# A minibinder against a Pseudomonas DUS-like protein

A lone tryptophan marks the mostly helical site studied here, on a DUS-like FMN-binding domain-containing protein from Pseudomonas. The sequence may represent just one domain.

Target: MERILLEHLAALHVFYGDVMGVRIARKHVGWYLATLPGAREFRALFNRLEDTEAQCANVREFFSQGCKGPDNQNDKEVAA

Starting 88-residue minibinder: MSEKAEAAYYSIKLMIILLRAAKRGVIDREKRVETYGDKPRIAFILSEIRSGKSPEDAFRNAIRVAIRELGLRGEAVEYLRREGRKAL

The two are predicted to dock like this:
């Protein structure tokens, strides 16, 4: 998943340029992160990044922690 | 990997191919490429996997659907078929 997301970021950044590419990547990467367990907080962080290098670096960092991260918080909320 | 995550994975592969095709001028840069199947791409691939197709076959079918829906002909069809095979 990491490699394909980095490849997608590069394609978006090249096609749309630095400003629009960063903005469009928030939509697309956020959508894919919603399919991954434990990615909710990373998605929020990712949406605040403002340049292409930060987007790539933070994706690499997220997956360096084993794809899920050691966080006890998941996308799944505790039902009442 | 969940079926949703797998569908998302192959949807990313398809989108990368479409962006590169548009950048190279092989297909039109119009909003059709940008808006083609954000949600329908994942939904289509997911429905294919859930019907019992391999994820790879679902992806091949997604390429075929993209060719049809974008009205691609000639070099564009060959480009998508070639790049689709390389992505698997």
């Amino acid at each position: 998943m990491e490699r394909i997301l980095l490849e997608h970021l590069a394609a978006l950044h090249v096609f749309y340029g630095d400003v629009m590419g960063v903005r469009i990547a928030r939509k697309h990467v956020g959508w894919y992160l919603a399919t991954l367990p434990g990615a909710r907080e990373f998605r929020a962080l990712f949406n605040r990044l403002e340049d292409t290098e930060a987007q790539c670096a933070n994706v690499r960092e997220f997956f360096s922690q084993g794809c899920k991260g050691p966080d006890n918080q998941n996308d799944k909320e505790v039902a009442a | 990997m969940s079926e949703k995550a797998e569908a998302a994975y192959y949807s990313i592969k398809l989108m990368i191919i479409l962006l590169r095709a548009a950048k190279r001028g092989v297909i039109d840069r119009e909003k059709r490429v940008e808006t083609y199947g954000d949600k329908p791409r994942i939904a289509f691939i997911l429905s294919e996997i859930r019907s019992g197709k391999s994820p790879e076959d679902a992806f091949r079918n997604a390429i075929r659907v993209a060719i049809r829906e974008l009205g691609l002909r000639g070099e564009a069809v060959e480009y998508l078929r070639r790049e689709g095979r390389k992505a698997l």

All structures, and all gains, losses and neutral effects, are computed estimates rather than measurements. Mutations are always in the binder, and each trial is compared with the template, the best design so far.

## Binder helix 2 and the target's aromatic patch

Trial 1 makes p.Glu34Phe in helix 2, where the glutamate contacts and hydrogen-bonds to target Tyr16. Predicted affinity rises, and the mutation is kept. The new ring lies against target Phe15 while its backbone bonds to Tyr16, suggesting that a nonpolar side chain suits this aromatic patch.

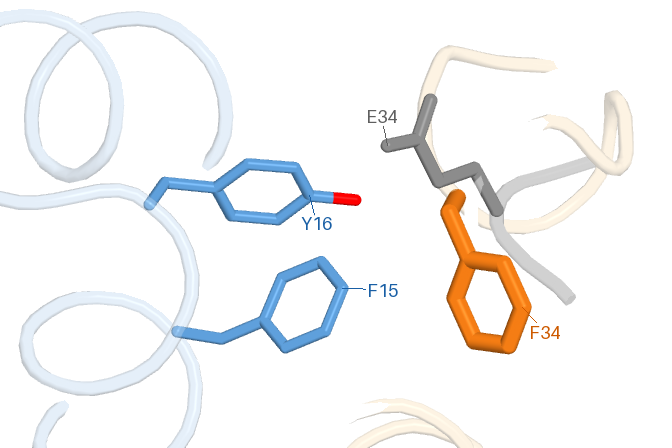
Mutation p.Glu34Phe beside target Phe15 and Tyr16, with the old side chain gray, the new one orange and target residues blue. The close-ups each come from a single predicted structure, whose polar contacts are dashed; some don't hold up in repeat predictions, and the text doesn't count them.

## Binder helix 1 and its neighbors

Trial 2 pairs p.Ala5Glu with p.Ile12Leu in helix 1. The alanine grazes target Met1, Thr35 and Leu36, and the isoleucine sits among target Ile4, Leu5, His8 and Tyr32. The pair underperforms in silico and is dropped. The glutamate makes only glancing contact and the leucine keeps the same partners. Binder Leu19 loses target Tyr16, but neither mutation can be singled out.

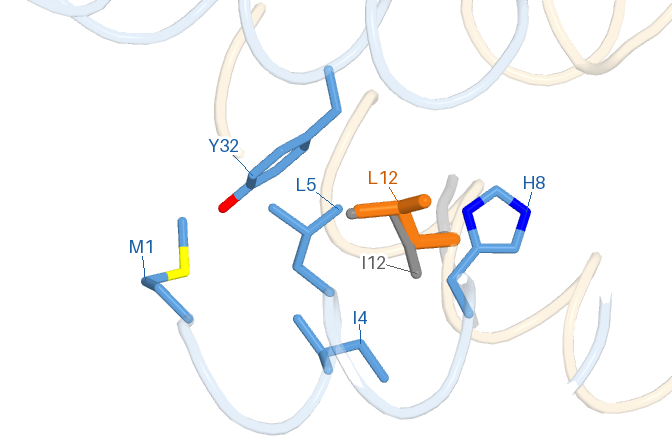
Mutation p.Ile12Leu among target Ile4, Leu5, His8 and Tyr32.

Trial 3 combines p.Ala5Glu with p.Val26Ile in a loop and p.Arg32Phe and p.Val33Ile in helix 2. None of the old residues firmly touches the target. The set is computed to be favorable and enters the template. Binder Glu5 now meets target Leu36, both new helix 2 residues cover target Phe15, and binder Ile33 also reaches target Tyr16. Added nonpolar burial may explain their joint effect.

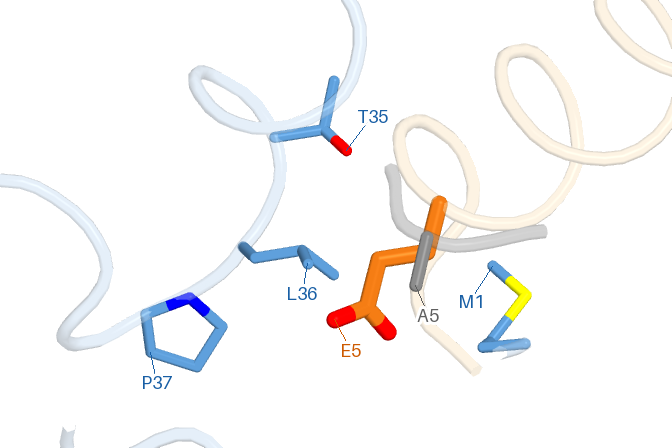
Mutation p.Ala5Glu near target Thr35, Leu36 and Pro37.

Trial 4 introduces p.Ile12Asn, p.Lys23Phe, p.Phe32Ile and, in a loop, p.Asp38Gln. On the target, the old isoleucine touches Ile4, His8 and Tyr32, the lysine Val14 and Phe15, the phenylalanine Phe15, and the aspartate Lys27. By the model, the variant is far less likely to bind, and it is discarded. It cannot be placed reliably on the target. A polar amide at the largely hydrophobic position 12 is one possible cause.

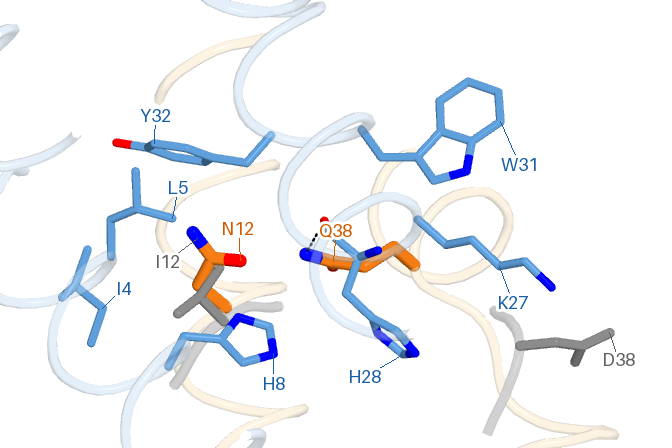
Mutations p.Ile12Asn and p.Asp38Gln with target Ile4, His8, Lys27, Trp31 and Tyr32.

Trial 5 makes p.Ile12Leu alone, replacing the side chain against target Ile4, His8 and Tyr32. Predicted affinity rises sharply, and the template takes the leucine. It adds target Leu5 to those partners, while binder Ser11 gains packing and a hydrogen bond with target Tyr32. Branching farther from the backbone may fit better here. Binder Glu5 and Leu12 also occur together in trial 2, so the benefit apparently depends on the surrounding sequence.

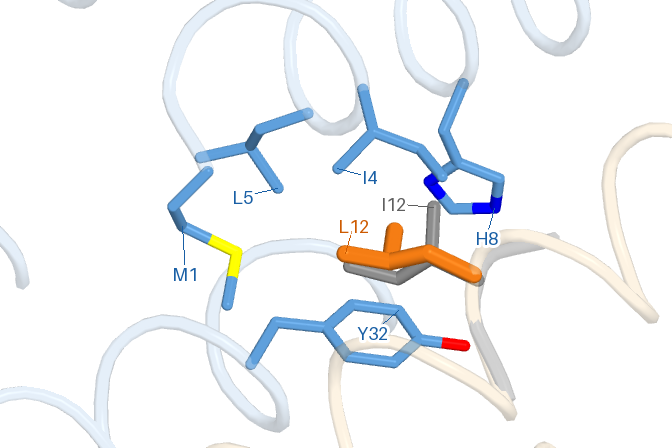
Mutation p.Ile12Leu facing target Ile4, Leu5, His8 and Tyr32.

## Around target Trp31 and Tyr32

Trial 6 places p.Ile42Arg in helix 3, where the isoleucine rests on target Trp31 and Tyr32. It is predicted to be strongly deleterious, so the template stands. Arginine retains only Trp31, and binder Ser11 loses its hydrogen bond. A long, charged side chain probably fits the two rings poorly.

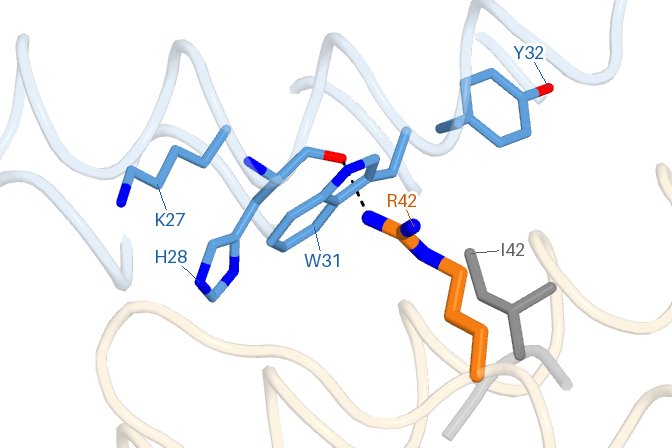
Mutation p.Ile42Arg beside target Trp31 and Tyr32.

Trial 7 alters helix 1 with p.Ser11Tyr, p.Leu12Ile, p.Ile16His and p.Lys23Met. On the target, the serine bonds to Tyr32, the leucine and isoleucine share Ile4 and His8, and the lysine covers Val14 and Phe15. The combination underperforms badly in silico and is set aside. The tyrosine bonds to target His28 and the histidine to target His8, but the Tyr32 bond disappears, as does the salt bridge from binder Arg20 to target Glu7. The new bonds seemingly fail to compensate.

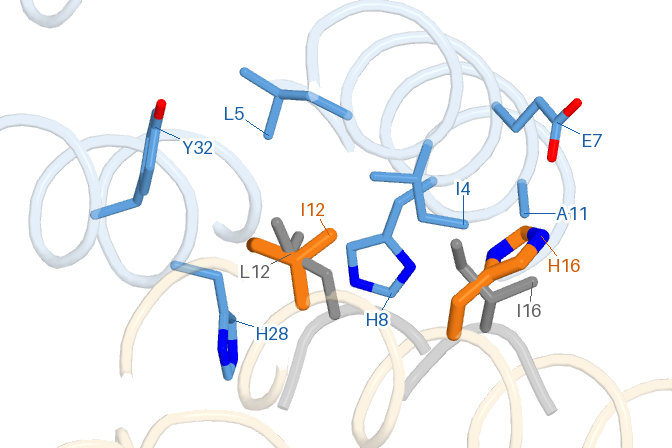
Mutations p.Leu12Ile and p.Ile16His with target Ile4, Glu7, His8 and Tyr32.

Trial 8 brings p.Ala8Val and p.Ala22Gly to helix 1, where the alanines touch target Thr35 and Phe15, respectively. Predicted affinity falls, and neither is kept. Valine adds target Met1 and Tyr32, but binder Ser11 leaves that ring, and glycine scarcely reaches Phe15. Crowding by valine or helix weakening by glycine could be responsible.

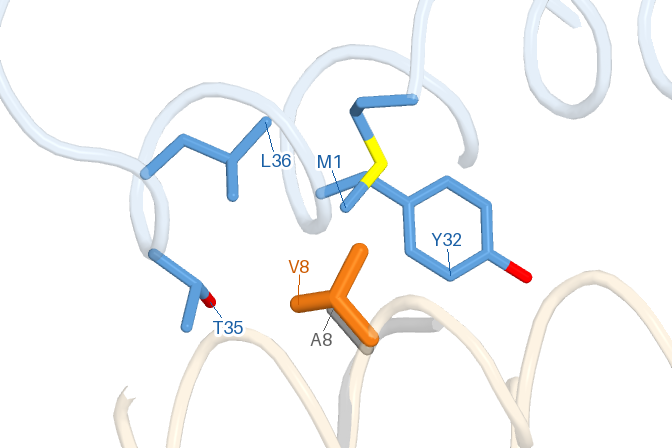
Mutation p.Ala8Val near target Met1, Tyr32 and Thr35.

In trial 9, p.Ser11Val replaces the serine bonded to target Tyr32. The change is computed to be unfavorable and is dropped. Valine finds no lasting partner, and binder Ile42 also loses that tyrosine, suggesting that the small hydroxyl side chain helps organize this region.

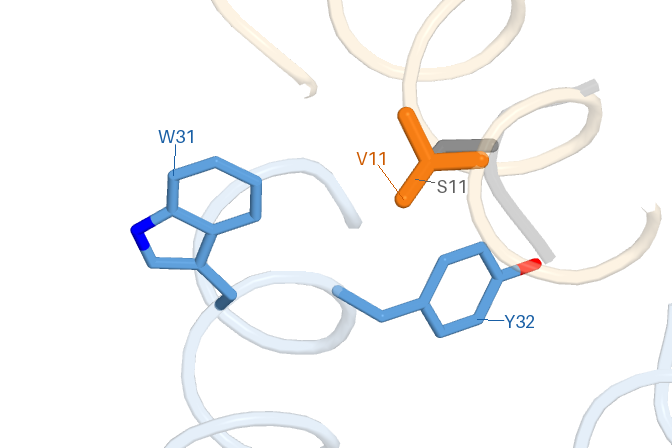
Mutation p.Ser11Val beside target Trp31 and Tyr32.

Trial 10 makes p.Ile42Tyr at the residue spanning target Trp31 and Tyr32. Predicted affinity falls steeply, so isoleucine stays. The new ring touches target Trp31 and Thr35, while target Tyr32 loses both this position and binder Ser11. As with arginine, the side chain may simply be too large.

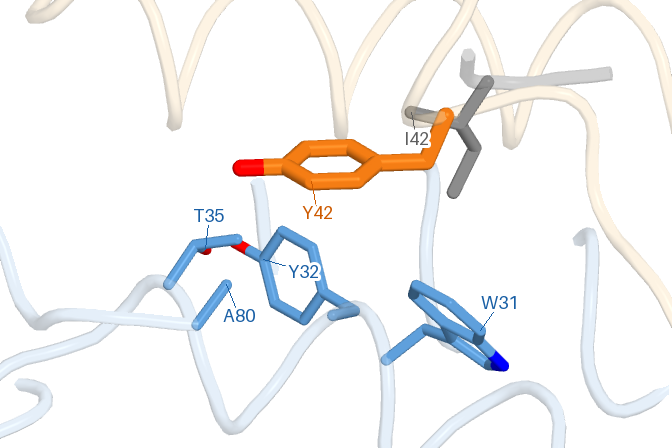
Mutation p.Ile42Tyr with target Trp31, Tyr32 and Thr35.

Trial 11 couples p.Met15Asp in helix 1 with p.Lys86Glu in helix 5. The methionine brushes target His8, His28 and Tyr32, while the lysine has no stable target contact. The model rates this design less likely to bind, and it is not retained. Aspartate bonds to target Tyr32, perhaps too little return for partly burying a charge. The glutamate stays off the interface but could also contribute.

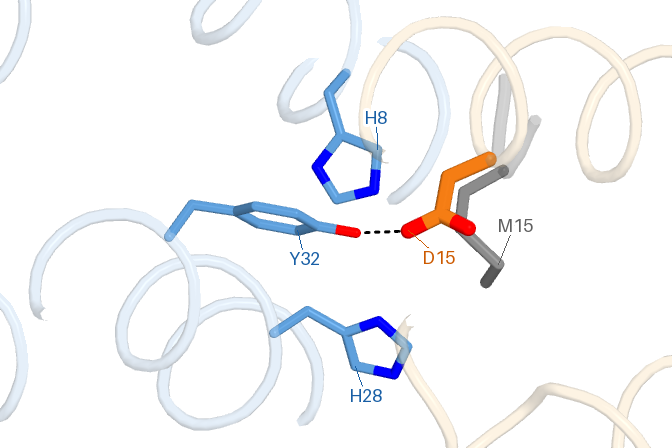
Mutation p.Met15Asp among target His8, His28 and Tyr32.

## The edge at target Thr35 and Leu36

Trial 12 is the reversion p.Glu5Ala, at the residue lying against target Leu36. It is predicted to be deleterious, and glutamate remains. Alanine only skims target Met1 and Thr35, presumably lacking the reach to pack against Leu36.

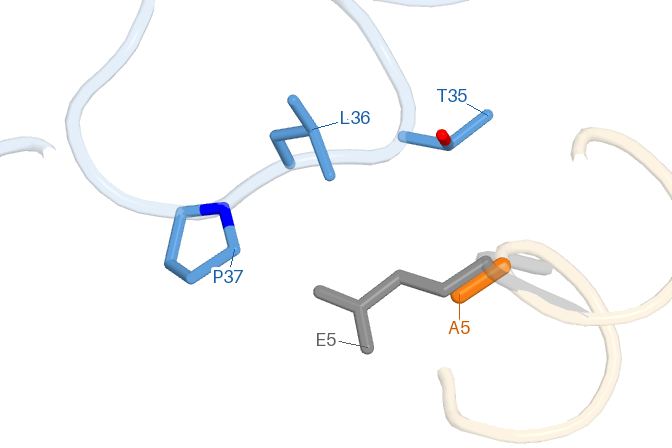
Mutation p.Glu5Ala near target Thr35, Leu36 and Pro37.

Trial 13 joins p.Glu5Asn and p.Ala8Tyr, at residues touching target Leu36 and Thr35, respectively. The pair is computed to be highly unfavorable and is discarded. Asparagine misses Leu36. Tyrosine reaches target Met1, Leu5 and Tyr32 and bonds to the target His28 backbone, but binder Ser11 and Leu12 both lose target Tyr32. Its bulk may displace more useful contacts.

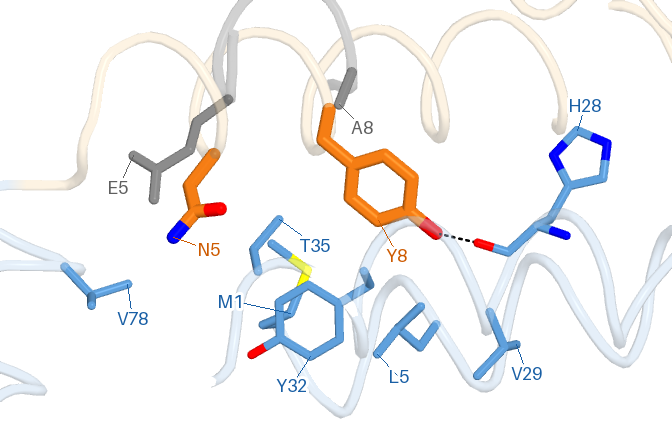
Mutations p.Ala8Tyr and p.Glu5Asn with target Met1, Leu5, His28, Tyr32 and Thr35.

## The binder loop after helix 2 and the face of helix 1

Trial 14 makes p.Gly37Gln in the loop and p.Tyr79Glu in helix 5. The glycine backbone bonds to target His28, and the tyrosine has no persistent target partner. This design outperforms the template in silico and replaces it. Glutamine hydrogen-bonds to target Tyr16, and binder Asp38 settles against target Trp31. Better loop anchoring is plausible, although an indirect effect of binder Glu79 cannot be excluded.

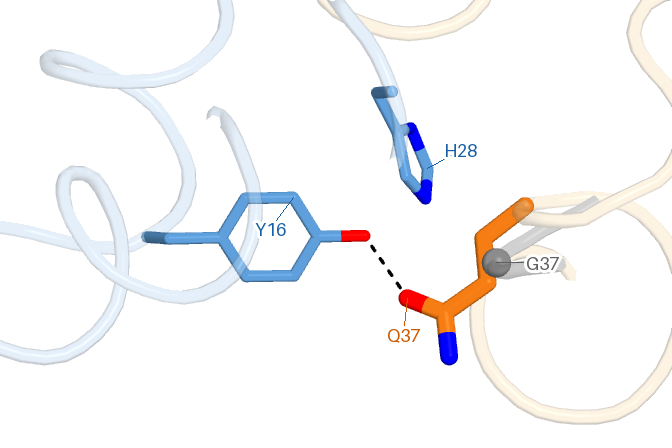
Mutation p.Gly37Gln beside target Tyr16 and His28.

Trial 15 combines p.Glu5Asp, p.Arg20Glu, p.Ala22Val and p.Asp38Asn. On the target, the old glutamate touches Leu36, the arginine pairs with Glu7, the alanine meets Phe15, and the aspartate engages Lys27, His28 and Trp31. Predicted affinity falls greatly, and none is kept. Both salt bridges, to target Glu7 and Lys27, vanish, although asparagine still hydrogen-bonds to the lysine. Repulsion between binder Glu20 and target Glu7 may add to the cost.

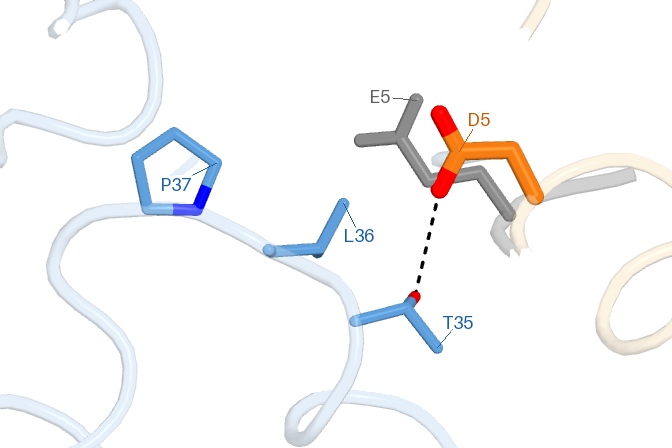
Mutation p.Glu5Asp near target Thr35, Leu36 and Pro37.

Trial 16 isolates p.Glu5Asp, shortening the side chain that rests on target Leu36. Even alone it is predicted to be strongly deleterious, and it is dropped. Aspartate instead bonds to target Thr35, while binder Asp38 loses target His28 and Trp31. Charge is unchanged, so length seems important, consistent with the alanine and asparagine variants.

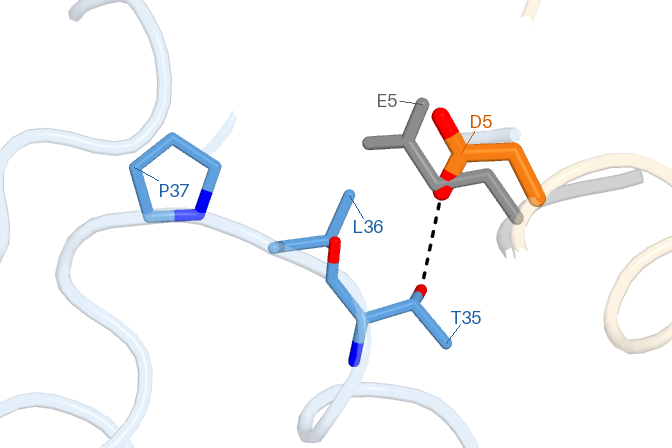
Mutation p.Glu5Asp alongside target Thr35, Leu36 and Pro37.

Trial 17 makes p.Leu19Met in helix 1, where leucine nestles against target Ala11, Leu12 and Phe15. The variant underperforms in silico, and leucine stays. Methionine keeps these partners and adds target His8, but binder Asp38 again loses target His28 and Trp31. The local contacts do not explain the result.

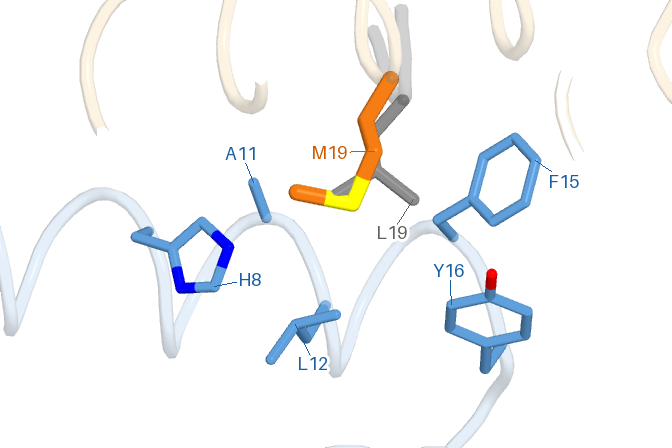
Mutation p.Leu19Met among target His8, Ala11, Leu12 and Phe15.

## The whole interface

The best design comes from trial 14, with predicted affinity far above the start. It carries p.Ala5Glu, p.Ile12Leu, p.Val26Ile, p.Arg32Phe, p.Val33Ile, p.Glu34Phe, p.Gly37Gln and p.Tyr79Glu.

Final sequence: MSEKEEAAYYSLKLMIILLRAAKRGIIDREKFIFTYQDKPRIAFILSEIRSGKSPEDAFRNAIRVAIRELGLRGEAVEELRREGRKAL

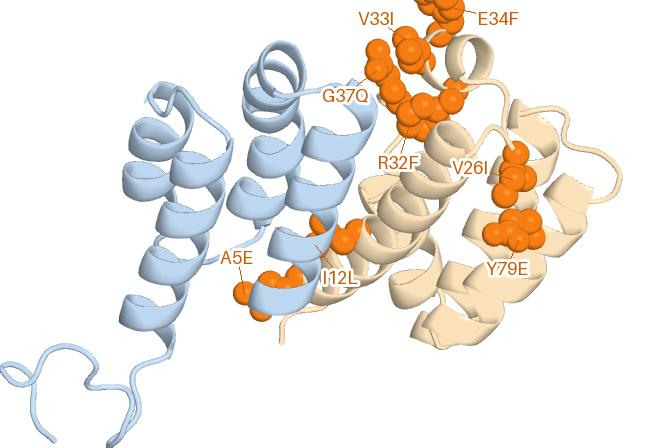
The final complex, with the target pale blue, the binder pale orange and side chains that differ from the start as orange spheres.

The predictions favor an aliphatic stripe of binder Leu12, Ile16 and Leu19 along the target helix running from Ile4 to Phe15, with nonpolar binder Phe32 and Ile33 covering that phenylalanine. Around target Trp31, Tyr32 and Thr35, they favor compact binder residues: Ala8, a hydrogen-bonding Ser11 and Ile42. At the margins, the preferred design has Glu5 long enough to reach target Leu36, Gln37 bonded to target Tyr16, and Arg20 and Asp38 opposite target Glu7 and Lys27.

The predictions disfavor shorter side chains at binder position 5, valine at 11, methionine at 19 and larger residues at 42. Less certainly, since the evidence comes from combined mutations, they argue against bulk at 8, asparagine at 12, aspartate at 15 and breaking the salt bridges. Designs that gain contacts while giving up existing ones with target Tyr32 consistently underperform in silico.